# An antibody Fv against a Coriobacteriales serine/threonine protein kinase

The starting design is an antibody Fv set against helices, a strand and loops of a Coriobacteriales serine/threonine protein kinase. Every structure and binding outcome here is computed, not measured.

Target, possibly a single domain: MPSTSIVKLSVPAEARFARAVRMTASNLAVCCDMSVDDVEDVRMAAEEGFVYACATRPATCDIVFGLAPDGMTADFSLGDEDPDEATDPSGEPQPIDLVEVLLGAVCDDFSISEDGRTLHLSKRMDVKNA

Starting design: VH: QVQLQESGPGLVKPSETLSLTCTVSGGSIRSGRALWTWIRQSPGKGLEWIGHINPLGQTKYNPSLKSRLTISIDTSKTQFSLKLSSVTAADTAIYYCVRARPKSDNNIWGQGTMVTVSS VL: DIQMTQSPSSLSASVGDRVTITCQASQDISTFLNWYQQKPGKAPKLLIYDATSLNTGVPSRFSGSGSGTDFTFTISSLQPEDIATYFCQHLTTKTSAFGGGTKVEIK

Computed backbone of the complex, before any changes:
Amino acid sequence: MPSTSIVKLSVPAEARFARAVRMTASNLAVCCDMSVDDVEDVRMAAEEGFVYACATRPATCDIVFGLAPDGMTADFSLGDEDPDEATDPSGEPQPIDLVEVLLGAVCDDFSISEDGRTLHLSKRMDVKNA
Amino acid sequence: QVQLQESGPGLVKPSETLSLTCTVSGGSIRSGRALWTWIRQSPGKGLEWIGHINPLGQTKYNPSLKSRLTISIDTSKTQFSLKLSSVTAADTAIYYCVRARPKSDNNIWGQGTMVTVSS
Amino acid sequence: DIQMTQSPSSLSASVGDRVTITCQASQDISTFLNWYQQKPGKAPKLLIYDATSLNTGVPSRFSGSGSGTDFTFTISSLQPEDIATYFCQHLTTKTSAFGGGTKVEIK
Repeated sequence: MPSTSIVKLSVPAEARFARAVRMTASNLAVCCDMSVDDVEDVRMAAEEGFVYACATRPATCDIVFGLAPDGMTADFSLGDEDPDEATDPSGEPQPIDLVEVLLGAVCDDFSISEDGRTLHLSKRMDVKNA
Repeated sequence: QVQLQESGPGLVKPSETLSLTCTVSGGSIRSGRALWTWIRQSPGKGLEWIGHINPLGQTKYNPSLKSRLTISIDTSKTQFSLKLSSVTAADTAIYYCVRARPKSDNNIWGQGTMVTVSS
Repeated sequence: DIQMTQSPSSLSASVGDRVTITCQASQDISTFLNWYQQKPGKAPKLLIYDATSLNTGVPSRFSGSGSGTDFTFTISSLQPEDIATYFCQHLTTKTSAFGGGTKVEIK
């Protein structure tokens, strides 16, 4: 668990808010002095986490960012519903099976909490600008 | 409205690989908080959790079976599967596929399929 | 690894009796605990989830209590149709385990 800084973001679970989510995540990564490549990974991870969370149809998408000297975490609240016909908040089909591949490429770790209600993402950073 | 159906051979020879498929109908396998689960029940024994796979493709296995066990998901066919290698008579059981969710009444069981390991 | 110890393994009681079955977890599992009923030749049926919550359509004579490591399942007034084997189950996204089961019979 990071012990330094917590930033919370709550947005409607709708695709049109994806930009707010990814811009917030990338700006926080810059605040952590992450490399350009790590900032881009965080941005992509946050967007894919948001897409996944929206597909579970929560009332709102509540996101908790953890900022620590050695990296960054993001926790997305998940809904309880299994959407019929795989409809996302925008009404377009979502390639949910691609989420795992992308998260694996840009995150150091990703998991679902014991009660299944939280998606946890983490990205470590190289400690080179102490 | 979601229904699960197990399929596969009912008889497997010792030392071979048991292979079962669960077909999911009336719902999606791609989303939600579902754990796509295999559970078995041997004659004269209780229920045994084999393992599960979540929609992110992450697997968790019973440690007693882990070295012989593979659970996978095929989202294009709306199916998930079980492979258990090097079977013995101790693997003779009714095998259930289950859509499970922690802390939830939303658990759905297949009918079960009997698998016998015998020469 | 989490182990569930269920007691008793069998019991015999009269119609109308109060029946109590217990499960003990090897470590704190909060309320991640289900109770199932299984009749011969049938898949288990979920009665209680989240330790205490009654599943839809389950008669009110069934109840569950406990949290942490000690859990209790109660049938307040045993009926003939309650002859079955009962199981507790711990379940999270990380692991699951069943108790050994309790066979309930009518005297």

HC and LC mark the binder's heavy- and light-chain residues; unprefixed residues are the target's. Numbering is sequential along each chain.

HC Leu56 rests on a hydrophobic patch, with HC Gln58 alongside at Phe110. HC Arg33, HC Arg99 and HC Arg101 form salt bridges to the loop carrying Asp80 and Asp82, while the light chain gathers around Glu114.

## LC Thr92→Gly

LC Thr92, in CDR-L3, leans against Glu114. As a result of the mutation, predicted affinity decreases. The variant has no reliable pose; glycine probably gives up that contact and loosens the loop.

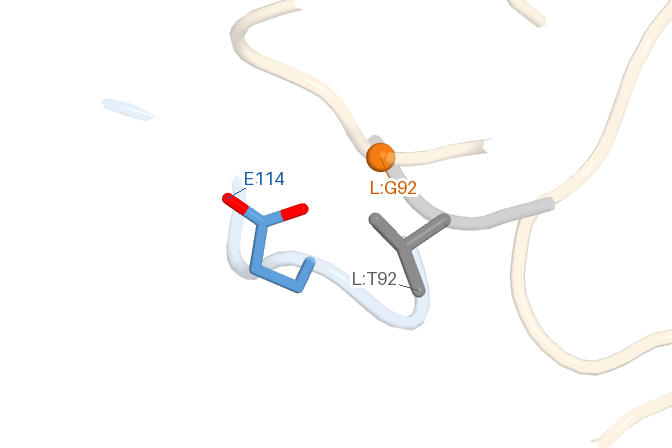
LC Thr92→Gly beside Glu114, with the old side chain in gray, the new residue in orange and the target in blue. Dashes in these pictures mark polar contacts in a single prediction; only those that persist from model to model count as bonds in the text.

## HC Leu56→Tyr

HC Leu56, in CDR-H2, nestles among Tyr52, Val99, Phe110 and Ile112. The sequence containing tyrosine is predicted to bind more loosely. Its placement is uncertain, but a bulky ring with a polar tip may fit this patch poorly.

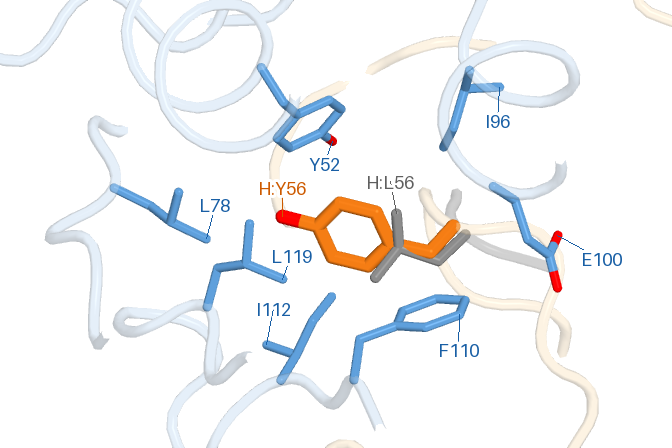
HC Leu56→Tyr with Tyr52, Phe110, Ile112 and their neighbors.

## HC Asn54→Trp

HC Asn54, also in CDR-H2, only grazes Ile112. Tryptophan's modelled effect on binding: probable impairment. No dependable complex emerges, perhaps because the indole needs more room than this spot offers.

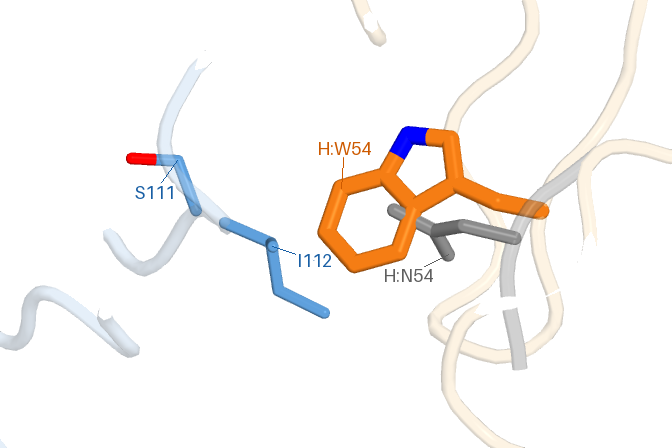
HC Asn54→Trp near Ser111 and Ile112.

## LC Thr93→Gly

LC Thr93, in CDR-L3, lies against Ser113 and Glu114 and hydrogen-bonds to the backbone from Ile112 to Glu114. Glycine versus the working design: predicted weaker. The pose is unresolved; losing the hydroxyl and adding flexibility plausibly undoes those bonds.

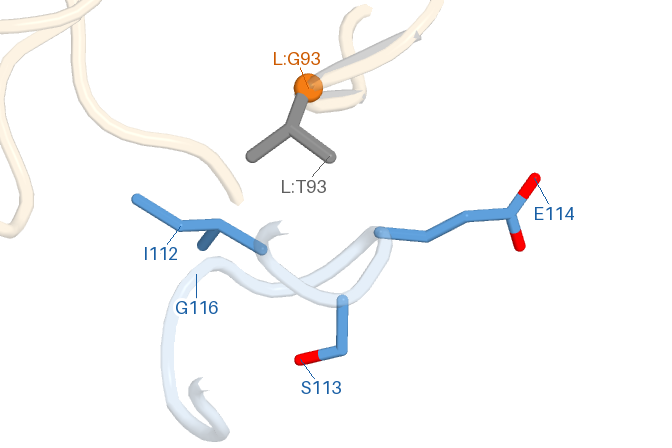
LC Thr93→Gly, laid onto the earlier design's pose, with Ile112, Ser113, Glu114 and Gly116.

## HC Gln58→Asn

HC Gln58, in CDR-H2, touches Phe110 and hydrogen-bonds to its backbone. With asparagine, computed affinity decreases. The new contacts are uncertain, but an amide on a shorter stalk may fail to reach that backbone.

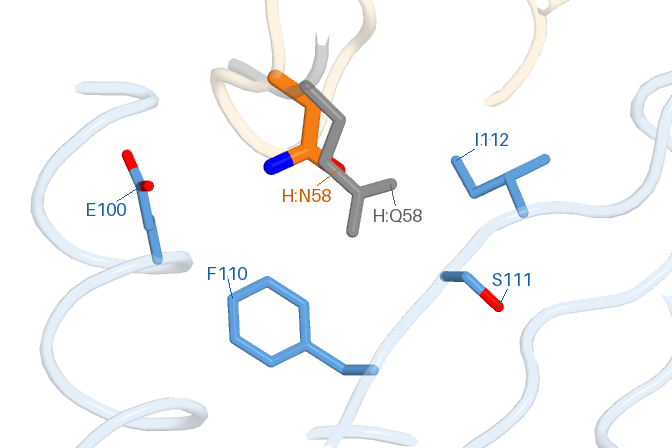
HC Gln58→Asn with Glu100, Phe110, Ser111 and Ile112.

## HC Gln58→Lys

The same glutamine at Phe110 now becomes a longer, charged residue. This sequence is expected to bind more loosely, and it finds no convincing pose. Together, the two variants suggest that both glutamine's reach and its neutral amide matter. The starting sequence remains the working design.

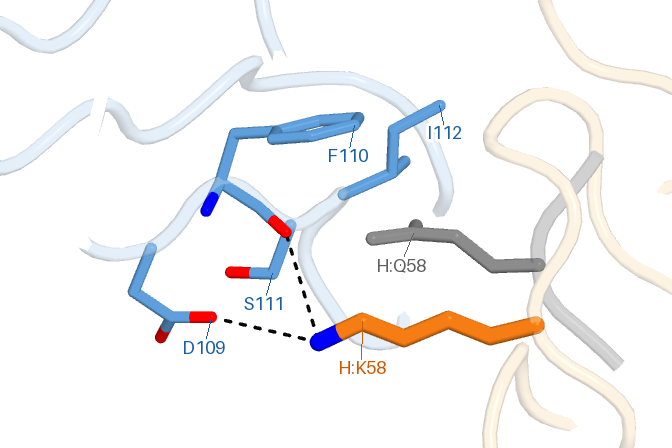
HC Gln58→Lys with Asp109, Phe110, Ser111 and Ile112.

## HC Ser31→Phe

HC Ser31, in CDR-H1, just brushes Asp82 and Pro83. Phenylalanine's modelled effect on binding: probable improvement. The ring settles against Tyr52, Ala55 and Pro83, likely burying nonpolar surface that serine is too small to cover. The mutation joins the working design.

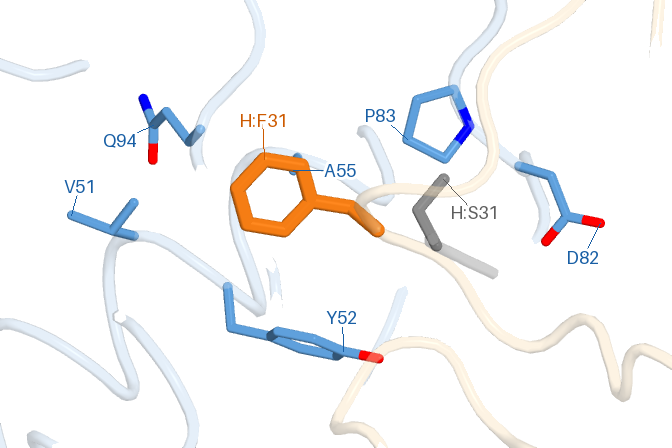
HC Ser31→Phe with Val51, Tyr52, Ala55, Asp82 and Pro83.

## HC Arg33→Thr

In the working design, HC Arg33 of CDR-H1 contacts Leu78, Gly116 and the similarly charged Arg117. It also hydrogen-bonds to the Gly79 backbone and forms a salt bridge with Asp80. Threonine versus the working design: predicted stronger.

Threonine keeps the Leu78 and Gly116 contacts. In CDR-H3, HC Arg101 now lies against Asp80, and HC Pro102 and HC Lys103 hydrogen-bond through their backbones to Arg117. Removing bulk and charge may let Arg117 engage that loop, outweighing the lost salt bridge. The mutation is kept.

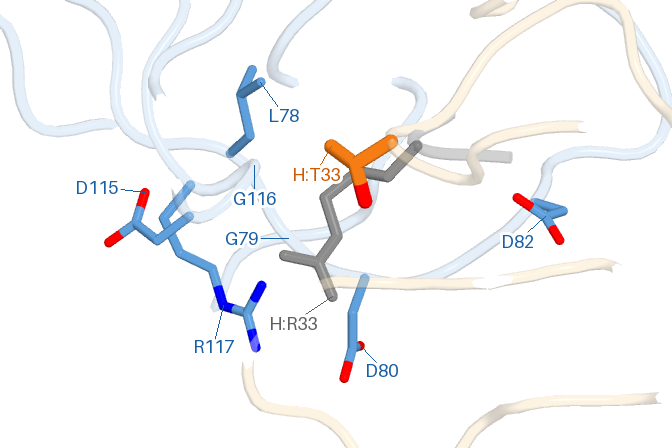
HC Arg33→Thr with Leu78, Gly79, Asp80, Gly116 and Arg117.

## HC Pro55→Arg

HC Pro55, in CDR-H2, makes only glancing contact with Tyr52. As a result of the mutation, predicted affinity falls sharply. There is no trustworthy pose to inspect. Proline may shape the loop that presents HC Leu56, and arginine also brings charge close to the hydrophobic patch.

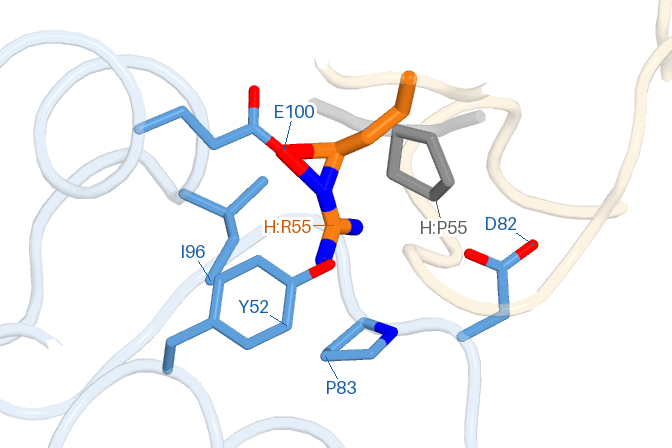
HC Pro55→Arg with Tyr52, Asp82, Pro83, Ile96 and Glu100.

## HC Lys103→Arg

HC Lys103, in CDR-H3, hydrogen-bonds to Arg117 through its backbone. The sequence containing arginine is predicted to bind about as tightly. The bond persists, as suits a contact that does not use the side chain. Lysine stays.

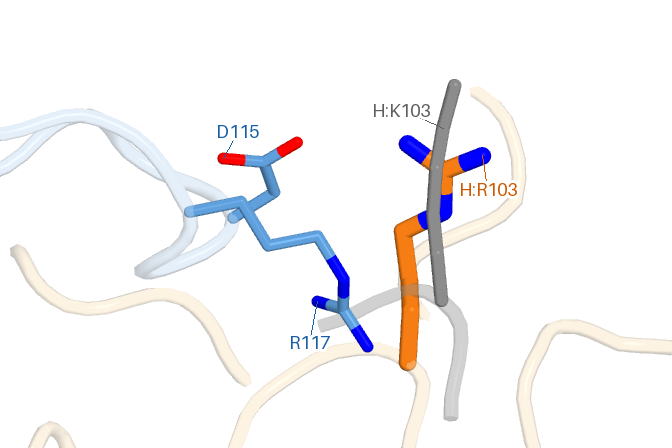
HC Lys103→Arg beside Asp115 and Arg117.

## HC Asp105→Lys

HC Asp105, in CDR-H3, has no consistent contact with the target. The charge reversal's modelled effect: probably a wash. Lysine finds no partner either, so the position seems to lie outside the interface. Aspartate stays.

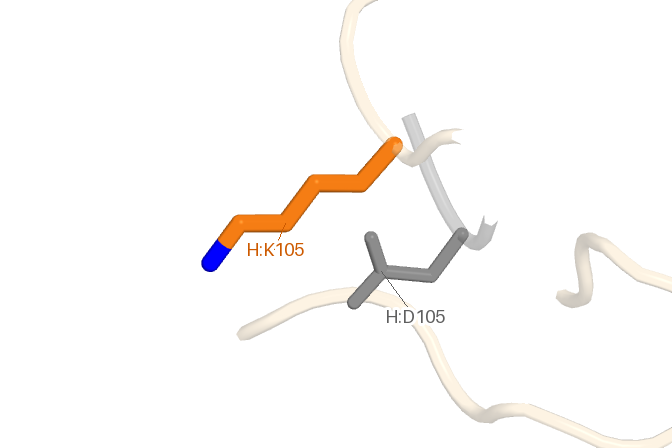
HC Asp105→Lys, with no target residue close enough to draw.

## HC Thr33→Ala

HC Thr33 sits against Leu78 and Gly116. Alanine versus the working design: predicted stronger. Its methyl group meets Ile112 and Gly116, and HC Leu56 regains contact with Val99. The progression from arginine through threonine to alanine suggests that a small residue here lets the surrounding loops seat better. Alanine is carried forward.

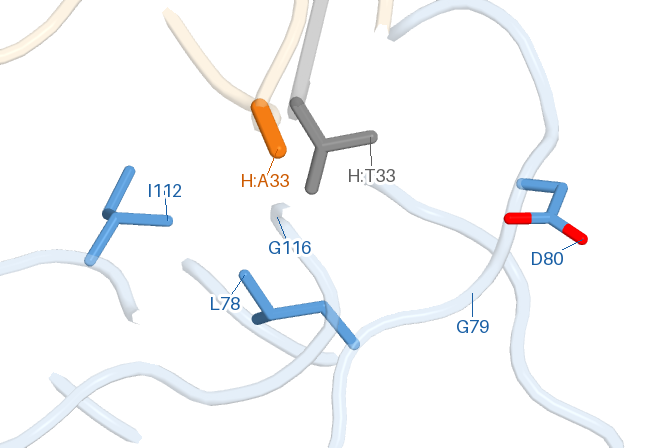
HC Thr33→Ala with Leu78, Ile112, Gly116 and their neighbors.

## HC Leu56→His

HC Leu56 again touches Tyr52, Val99, Phe110 and Ile112. With histidine, computed affinity drops steeply, and the binder cannot be placed with confidence. As with tyrosine, a flat, partly polar ring seems a poor substitute for a branched aliphatic side chain.

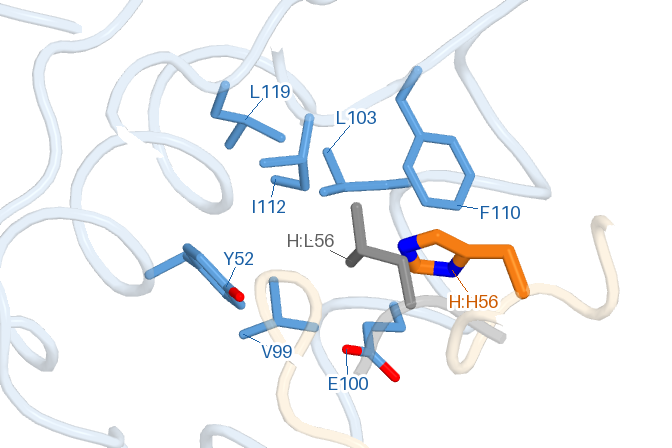
HC Leu56→His with Tyr52, Val99, Phe110 and Ile112.

## HC Phe31→Arg

HC Phe31 now covers Val51, Tyr52, Ala55 and Val99. The sequence containing arginine is predicted to bind far more loosely.

Arginine retains Tyr52 and Ala55 but trades the valines for Pro93 and Gln94. HC Ala33 loses Ile112 and Gly116, and HC Leu56 exchanges Val99 for Ser111. HC Pro55 gains contact with Ile112 and a backbone hydrogen bond to Tyr52, apparently too little to repay the lost hydrophobic burial. Phenylalanine stays.

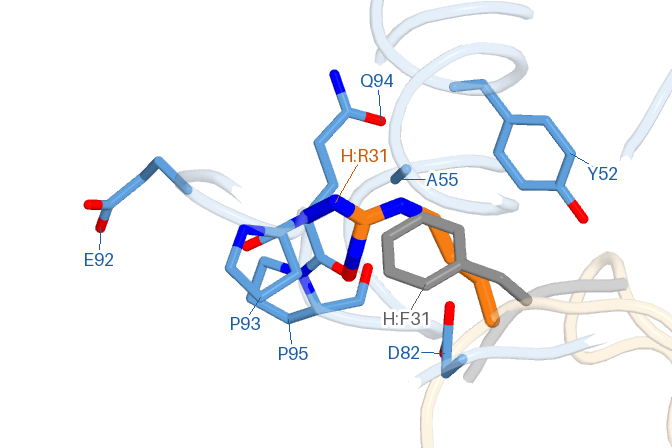
HC Phe31→Arg with Tyr52, Ala55, Pro93 and Gln94.

## HC Ser28→Met

HC Ser28, in CDR-H1, skims Pro83. Methionine's modelled effect on binding: probably a wash. It contacts Pro83 and Glu85 and forms a backbone-to-backbone hydrogen bond with Pro83. HC Arg101 gains a hydrogen bond to the Asp80 backbone, while HC Ala33 loses Ile112. The contacts do not clearly explain why these gains bring no benefit. Serine stays.

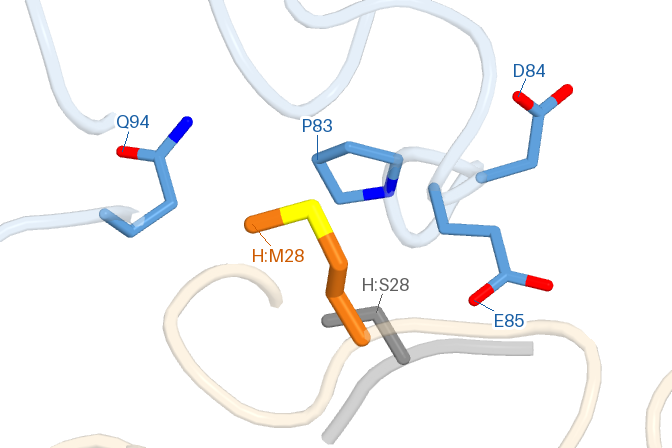
HC Ser28→Met with Pro83, Asp84, Glu85 and Gln94.

## The final design

The best design carries HC Ser31→Phe and HC Arg33→Ala, and is predicted to bind far better than the start.

Final sequence: VH: QVQLQESGPGLVKPSETLSLTCTVSGGSIRFGAALWTWIRQSPGKGLEWIGHINPLGQTKYNPSLKSRLTISIDTSKTQFSLKLSSVTAADTAIYYCVRARPKSDNNIWGQGTMVTVSS VL: DIQMTQSPSSLSASVGDRVTITCQASQDISTFLNWYQQKPGKAPKLLIYDATSLNTGVPSRFSGSGSGTDFTFTISSLQPEDIATYFCQHLTTKTSAFGGGTKVEIK

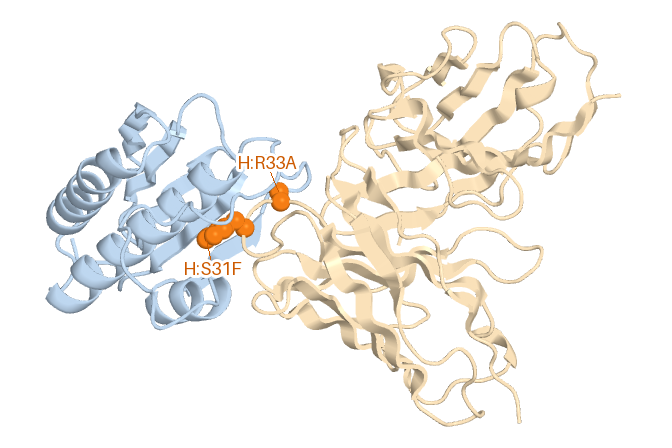
The final complex, with the target in pale blue, the binder in pale orange, and HC Phe31 and HC Ala33 as orange spheres.

## What this target wants

The predictions favor nonpolar coverage around Tyr52 and Val99, with phenylalanine at HC 31 and leucine at HC 56. They favor a small side chain at HC 33, apparently leaving CDR-H3 to engage Asp80 and Asp82 with its arginines and Arg117 with its backbone. HC Gln58 and LC Thr93 are worth keeping for their hydrogen bonds to the target's backbone, as are LC Thr92 against Glu114 and HC Pro55, probably for loop shape.

They disfavor arginine at HC 31, 33 or 55, polar rings at HC 56, tryptophan at HC 54, a shorter or positively charged side chain at HC 58, and glycine at LC 92 or 93. The mutations tried at HC 28, 103 and 105 make little predicted difference, even where they add contacts.